How can an antibody loop hold on to a surface that offers mostly small nonpolar side chains, a stretch of strand backbone, a few aromatic rings and a pair of acidic residues? That is the problem posed by this site on a secreted protein from Streptomyces, whose sequence here may represent a single domain.

Target sequence: MRVELIQRAANVLFEVPDDVHEEIITLITAVAEDPMAQVPGVAAAFGDWCWLVYTTRGDVIEVLDAGCAR

The binder is a nanobody, with this starting sequence: EVQLVESGGGVVQPGRSLRLSCAASGFTLSDYGLSWVRQAPGKGLEWIGDIDTDGTPDYNPSLKSLVTISRDDSTNTLYLQMNSLRAEDTAIYYCAKSYRGIIYIVDLWGKGTLVTVSS

Predicted starting complex, target first:
């Protein structure tokens, strides 16, 4: 699977602290590697304190938003 | 068509309780894990908790003392009981179908129901 980020999501990754960035990247990787996470429509993934909003289009995971509770 | 519809939101005073409902159509809730998620104005998503197919709930530790999730498979309905509500609990509340793998995944979102905690 390929990963694309819309501008909002890319801005979040650029601006967050390194530990938040690392968890968000871990979430993206987990979604890209788990076919059960690659569902039609808008989905969300939750880690220890970060979250991801995404869709799947063909072989592309499109990240729409991301954030962190801390 | 396959849908989840949240209801029960409204304006409520701090310290009060509120029960939200999530009605499923087009599929059987008993086959799936189910979650409640909320988003406060201008904030990110917050996972509240989920309930497994066997009725076992799991909660966000920061909210565990304030919320109870239950399901009634005979009416195909998921519930969220919230107690001791605070202004910071003001949010749109969503129910969703959930999958627990390495990480928690939710999909099939409802439209949400707004809860406003205000004097």
């Amino acid at each position: 699977m390929r990963v694309e980020l819309i501008q909002r999501a890319a801005n979040v990754l650029f601006e967050v602290p390194d530990d938040v960035h690392e968890e968000i990247i871990t979430l993206i990787t987990a979604v890209a590697e788990d076919p059960m996470a690659q569902v039609p429509g808008v989905a969300a993934a939750f880690g220890d304190w970060c979250w991801l909003v995404y869709t799947t289009r063909g072989d592309v995971i499109e990240v729409l938003d991301a954030g962190c509770a801390r | 068509e396959v849908q989840l519809v949240e209801s029960g939101g409204g304006v409520v005073q701090p310290g009060r309780s509120l029960r939200l409902s999530c009605a499923a159509s087009g599929f059987t809730l008993s086959d799936y894990g189910l979650s409640w998620v909320r988003q406060a104005p201008g904030k990110g998503l917050e996972w509240i908790g989920d309930i497994d197919t066997d009725g076992t709930p799991d909660y966000n530790p920061s909210l565990k003392s304030l919320v109870t999730i239950s399901r009634d498979d005979s009416t195909n309905t998921l519930y969220l009981q919230m107690n001791s509500l605070r202004a910071e609990d003001t949010a749109i509340y969503y129910c969703a179908k959930s999958y627990r793998g390495i990480i928690y995944i939710v999909d099939l979102w409802g439209k949400g129901t707004l809860v406003t905690v205000s004097s």

Residues are numbered sequentially along each chain, not by an antibody scheme. All structures and changes in binding come from computational prediction, and none is measured in the laboratory.

At the start, the binder's third complementarity-determining region (CDR3) pairs with the target strand at Ala44 and Phe46 and reaches across to helical residues nearby. The binder's framework residues Val37, Leu45 and Trp47 gather around target Phe46. Each variant is made from the reference, meaning the best design so far, and is compared with it.

In CDR3, Tyr99 hydrogen-bonds to target Asp34 and rests against target Met36. What does Tyr99Asn do?

Result: Predicted affinity is far lower, and the starting design remains the reference. The variant cannot be placed on the target with confidence. Asparagine can form hydrogen bonds, but it probably lacks the reach and broad surface that let tyrosine engage both residues.

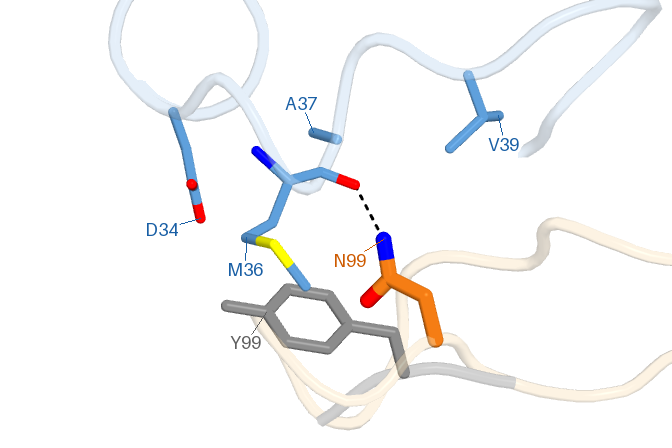
Tyr99Asn, with the old side chain in gray, the new one in orange, and target Asp34, Met36, Ala37 and Val39 in blue. The close-ups each come from a single predicted structure, whose polar contacts are dashed; some don't hold up in repeat predictions, and the text doesn't count them.

Ile102, also in CDR3, has no consistent contact with the target. How does Ile102Lys fare?

Result: The variant ranks higher and becomes the reference, so Lys102 is carried forward. The lysine has no consistent partner in this model either, leaving the gain unexplained by contacts. A positive charge may simply suit a site that includes acidic residues.

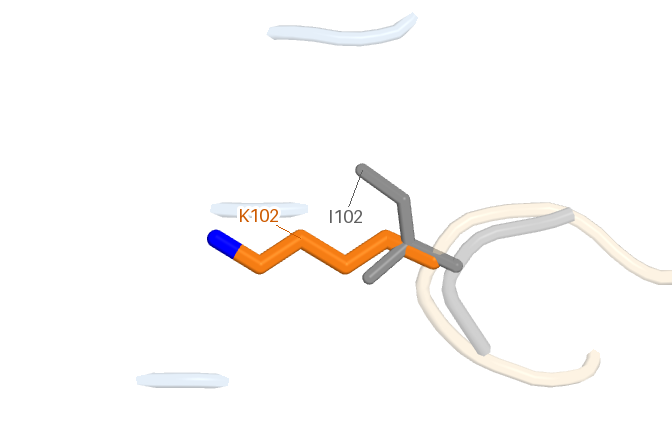
Ile102Lys, with no target residue near enough to be drawn.

Next along the loop, Ile103 lies against Leu27 and Ala30 of a target helix. What follows from Ile103Lys?

Result: This variant ranks far lower and is dropped. No reliable binding arrangement emerges. The likely cause is that a charged amine is costly to bury against leucine and alanine, whose side chains cannot replace the water it gives up.

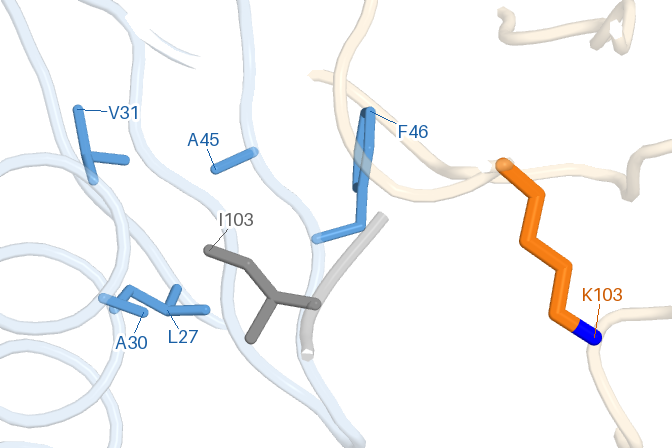
Ile103Lys, overlaid on the reference pose, with target Leu27, Ala30, Val31, Ala45 and Phe46.

In the reference, binder Tyr99 touches target Asp34 and Met36 and hydrogen-bonds to the former. How does Tyr99Trp compare?

Result: Predicted affinity is lower, so tyrosine stays. Tryptophan contacts target Met36 and Ala37, and binder Tyr104 gains contact with target Phe46, but the interactions with Asp34 disappear. An aromatic ring seems to do part of the job here, with the tyrosine hydroxyl supplying the rest.

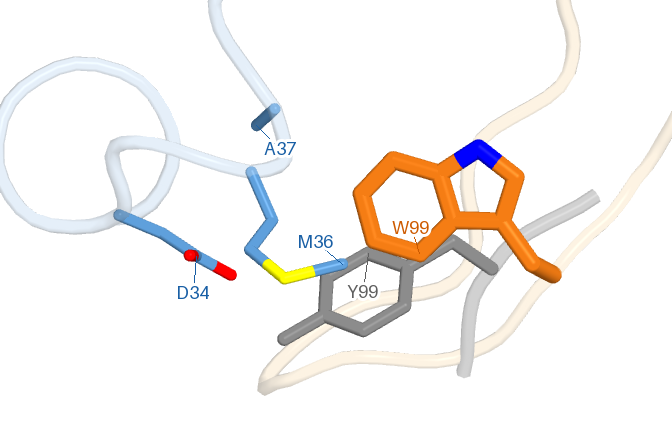
Tyr99Trp beside target Asp34, Met36 and Ala37.

Val106 of CDR3 makes a backbone-to-backbone hydrogen bond with target Ala44 and nestles against that residue and Phe46. What is the effect of Val106Ile?

Result: The design ranks lower, and valine is retained. Isoleucine keeps the backbone bond and the Phe46 contact but no longer packs against Ala44. Elsewhere, binder Tyr104 meets target Phe46, while binder Tyr99 and Asp107 lose their packing against target Asp34 and Ala43, respectively. The extra carbon may nudge the loop out of its close fit.

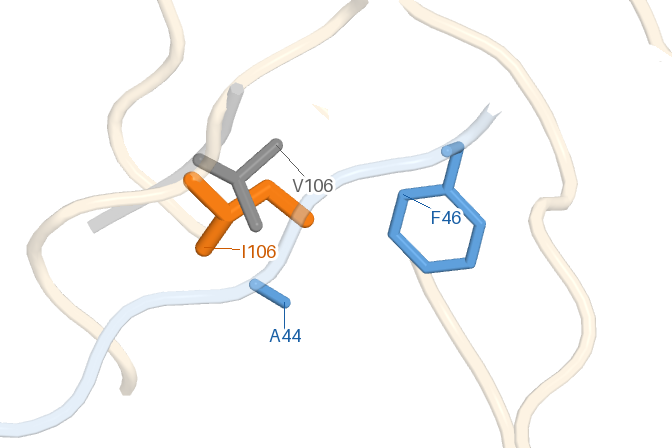
Val106Ile with target Ala44 and Phe46.

Ile105 in CDR3 sits against two target alanines, Ala37 and Ala45. Where does Ile105Leu rank?

Result: It ranks far lower than the reference, which is unchanged, and the modelled complex is too uncertain to assign contacts. Leucine has the same atoms as isoleucine but branches one carbon farther from the backbone. Shape therefore appears to matter, perhaps along with the preference of beta-branched residues such as isoleucine for an extended strand.

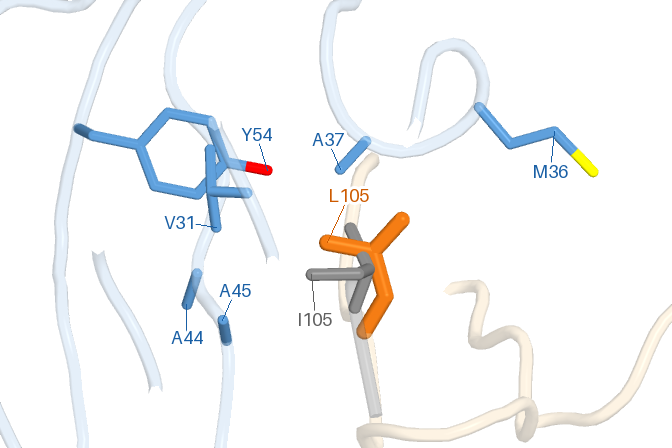
Ile105Leu among target Val31, Met36, Ala37, Ala44, Ala45 and Tyr54.

What if the same isoleucine, in contact with target Ala37 and Ala45, becomes small and polar through Ile105Ser?

Result: Predicted affinity is again far lower, with no dependable pose, and Ile105 is kept. Serine probably leaves the alanines poorly covered and brings a hydroxyl into nonpolar surroundings. Like leucine, it also lacks the beta branch.

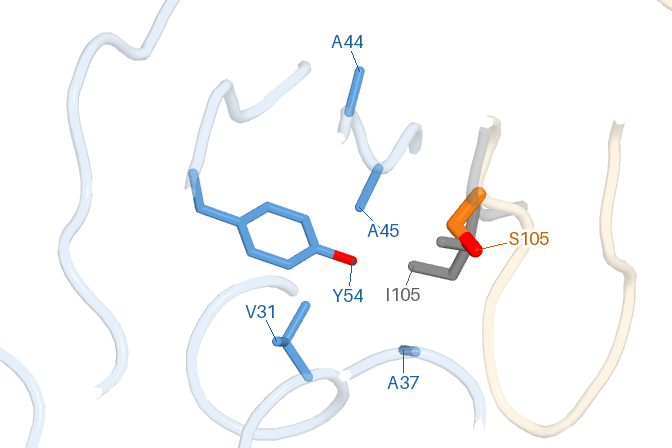
Ile105Ser with target Val31, Ala37, Ala44, Ala45 and Tyr54.

Tyr99Glu puts a carboxylate in place of the CDR3 side chain that contacts target Met36 and hydrogen-bonds to target Asp34. What happens?

Result: The variant ranks far lower and is set aside, its position on the target unresolved. Glutamate removes the ring and would be expected to repel Asp34. Taken with asparagine and tryptophan, it suggests that this position needs both an aromatic face and a well-placed hydrogen-bond donor.

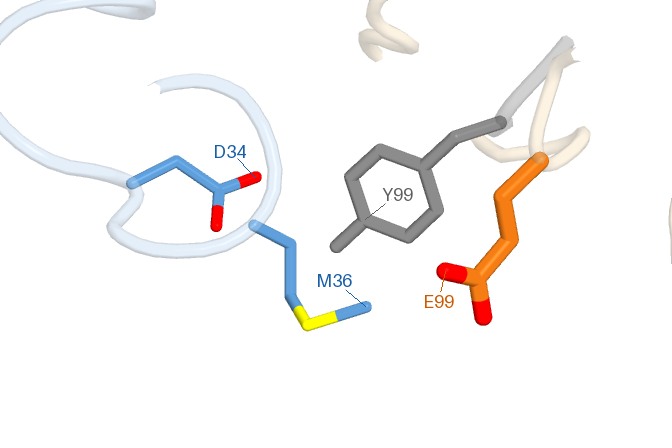
Tyr99Glu, overlaid on the reference pose, with target Asp34 and Met36.

Near the end of CDR3, Asp107 touches target Val39 and Ala43. What comes of removing its charge with Asp107Asn?

Result: Predicted affinity is about the same, and the reference keeps aspartate. Asparagine touches the same two residues, although binder Tyr99 loses its packing against target Asp34. The negative charge seems dispensable when size and polarity are preserved.

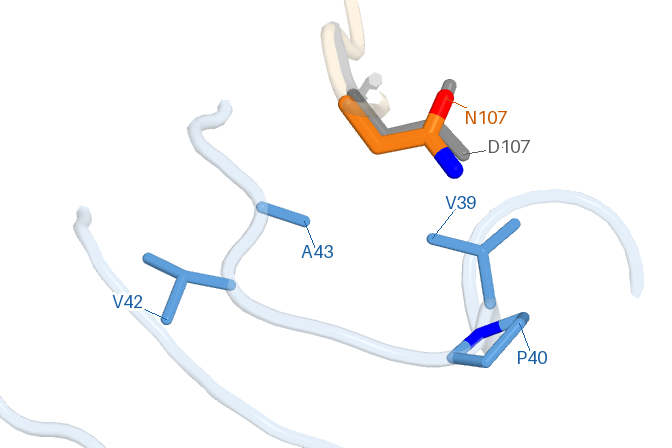
Asp107Asn near target Val39, Pro40, Val42 and Ala43.

The backbone of CDR3 residue Tyr104 hydrogen-bonds to the backbone of target Phe46. How does the design respond to Tyr104Phe?

Result: The two designs rank about level, so the edit is not adopted. Phenylalanine preserves the backbone bond and leans on Phe46. Binder Ile103 also reaches target Val31, while binder Tyr99 loses its hydrogen bond and packing with target Asp34. These shifts may offset one another, and a bond between backbones does not itself require the hydroxyl.

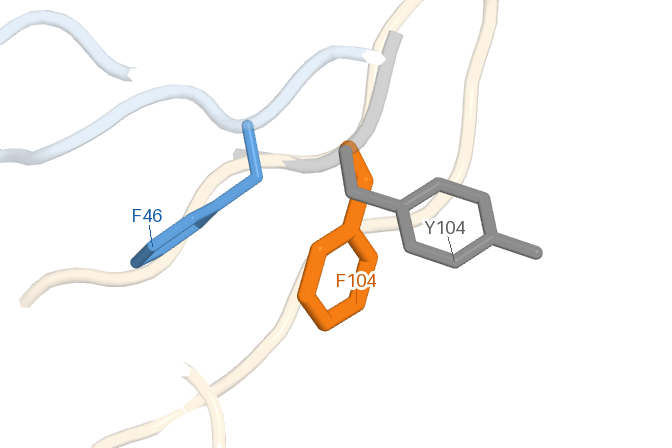
Tyr104Phe alongside target Phe46.

Binder Asp107 has nonpolar partners in target Val39 and Ala43. What is the outcome of Asp107Ile?

Result: Predicted affinity is far lower, and aspartate remains. Isoleucine only grazes those two residues. Its branched, nonpolar side chain may fit poorly where a compact polar group can stay partly in water, so nonpolar neighbors alone are an unreliable guide to what a position needs.

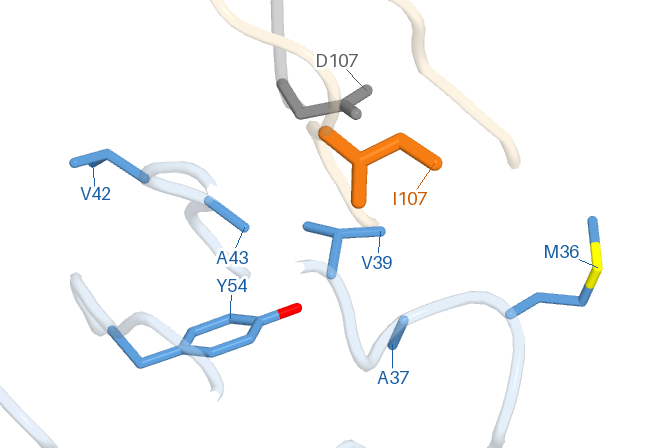
Asp107Ile with target Met36, Ala37, Val39, Val42, Ala43 and Tyr54.

Asp107Gly removes altogether the binder side chain that meets target Val39 and Ala43. How does this variant rank?

Result: It ranks lower and is not kept. Glycine makes just a glancing contact with target Val42, and binder Tyr99 loses both its hydrogen bond and its packing with target Asp34. A more flexible backbone may loosen the loop beyond the edited position.

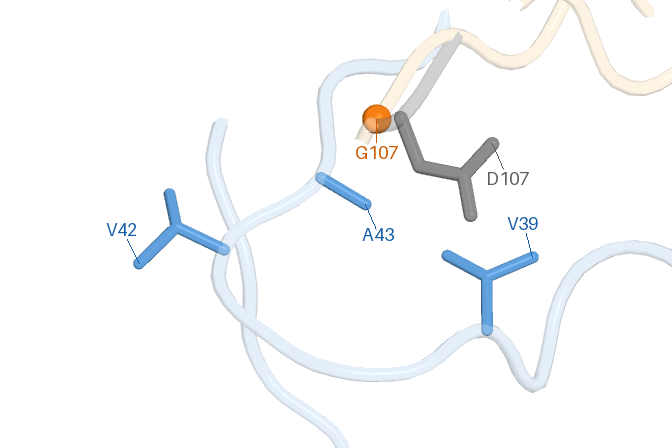
Asp107Gly near target Val39, Val42 and Ala43.

Ile103Val shortens by one carbon the CDR3 side chain that lies on target Leu27 and Ala30. What does that do?

Result: Predicted affinity is higher, and Val103 joins Lys102 in the new reference. Valine touches the same two residues, so the contacts do not account for the gain. It may fit the helix more comfortably while remaining nonpolar and beta-branched.

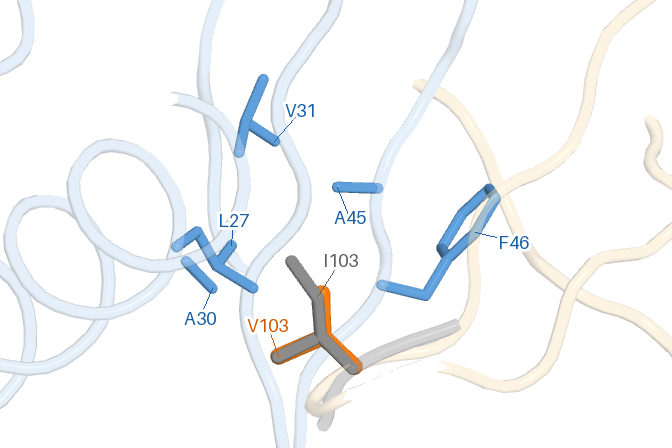
Ile103Val with target Leu27, Ala30, Val31, Ala45 and Phe46.

In the binder's CDR1, Asp31 makes no lasting contact with the target. What does the charge reversal Asp31Arg bring?

Result: The ranking is essentially unchanged, and the reference stands. Arginine finds no regular partner either, which suggests that this position is too far from the interface for its charge to matter much.

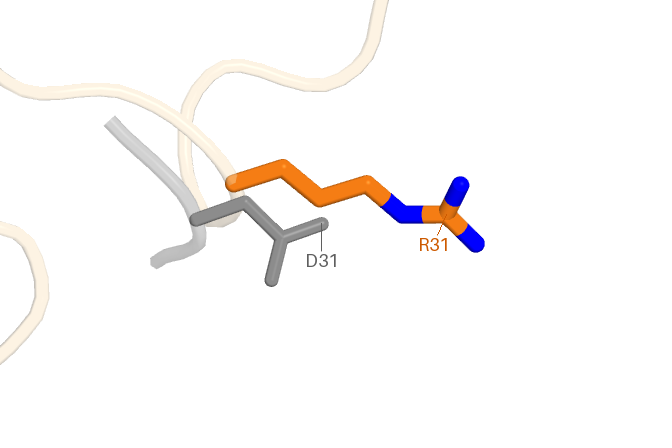
Asp31Arg, with no target residue close enough to appear.

Binder Val103 now occupies the spot against target Leu27 and Ala30. How does Val103Leu compare?

Result: Leucine ranks far lower, so valine is retained. Both helix residues are still contacted, and the partners alone do not explain the drop. The order of valine, then isoleucine, with leucine and lysine well behind, points to a preference for a compact, beta-branched hydrophobic residue.

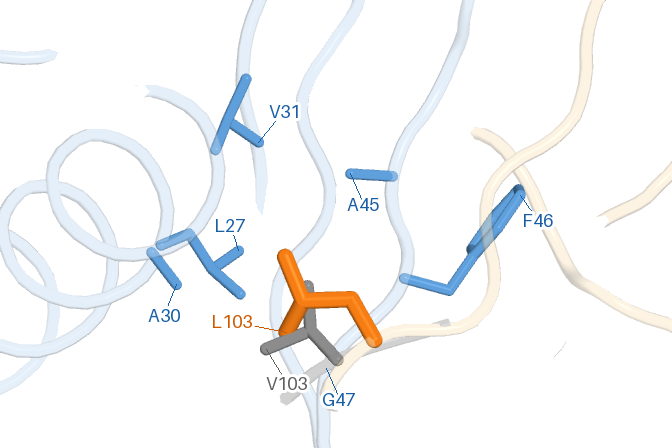
Val103Leu with target Leu27, Ala30, Val31, Ala45, Phe46 and Gly47.

Gly33 in the binder's CDR1 has no persistent target contact. What happens when Gly33Leu gives it a side chain?

Result: The variant ranks higher, and Leu33 is carried into the reference. The leucine has no persistent target contact either, but other binder residues change theirs. Tyr99 gains a hydrogen bond to the backbone of target Ala37, Tyr104 packs against target Phe46, and framework Trp109 against target Val42. Meanwhile, Tyr99 and Asp107 lose packing with target Asp34 and Ala43, respectively. The benefit is probably indirect, perhaps through support of CDR3 from within the binder.

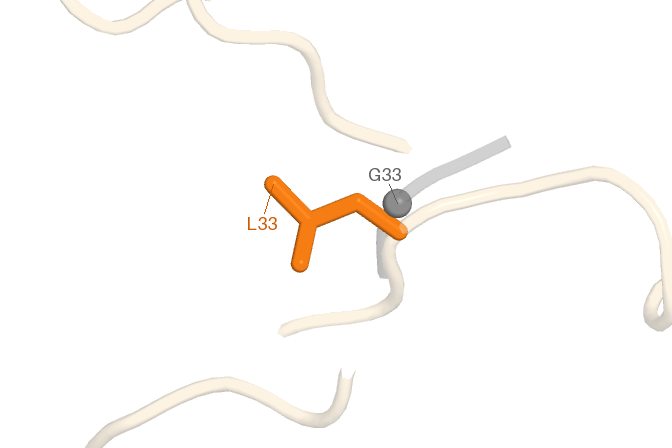
Gly33Leu, with no target residue within drawing distance.

In this reference, binder Asp107 only brushes target Val39 and Ala43. What is the effect of the larger side chain in Asp107Tyr?

Result: Predicted affinity is lower, and the edit is discarded. The new ring does rest on target Val39, and binder Tyr99 regains packing with target Asp34. However, Tyr99 loses its bond to the backbone of target Ala37, and binder Trp109 its packing with target Val42. Making room for the ring seems to cost more than its contact returns.

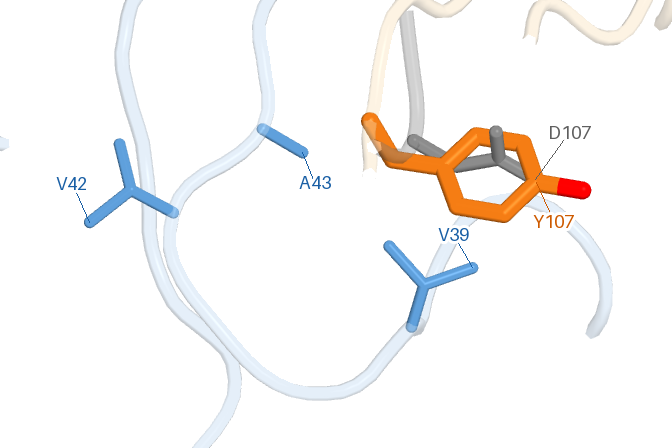
Asp107Tyr beside target Val39, Val42 and Ala43.

The best design overall combines Gly33Leu, Ile102Lys and Ile103Val: EVQLVESGGGVVQPGRSLRLSCAASGFTLSDYLLSWVRQAPGKGLEWIGDIDTDGTPDYNPSLKSLVTISRDDSTNTLYLQMNSLRAEDTAIYYCAKSYRGKVYIVDLWGKGTLVTVSS

It ranks far higher than the start, and its interface is predicted with confidence. In this complex, binder Lys102 forms a salt bridge with target Glu33. That offers a possible reason for the benefit of lysine, though a tentative one, since no such steady contact appears when the edit is first made.

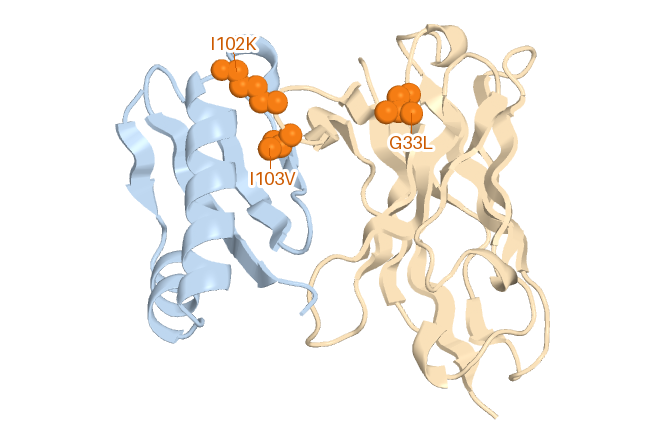
The whole final complex, with the target in pale blue, the binder in pale orange and the side chains that differ from the start as orange spheres.

For this target, the predictions favor a CDR3 that pairs with the target strand, using the backbones of binder residues 104 and 106 to bond with target Phe46 and Ala44. The binder's framework completes the interface: Val37, Leu45 and Trp47 surround target Phe46, Leu45 also meets target Trp51 and Val53, and Trp109 bonds to the backbone of target Val42.

Along the binder's loop, they favor closely fitted, beta-branched side chains, with valine at 103, isoleucine at 105 and valine at 106. Tyrosine does best at 99, where it offers both a ring and a hydroxyl, whereas 104 accepts tyrosine or phenylalanine. Position 107 prefers a small polar residue, either aspartate or asparagine. Lysine at 102 and leucine at 33 each raise predicted affinity from outside this core. The choices to avoid are leucine at 103 or 105, charged or polar groups at those two positions, added bulk at 106, loss of the tyrosine at 99, and glycine or a bulky hydrophobic residue at 107.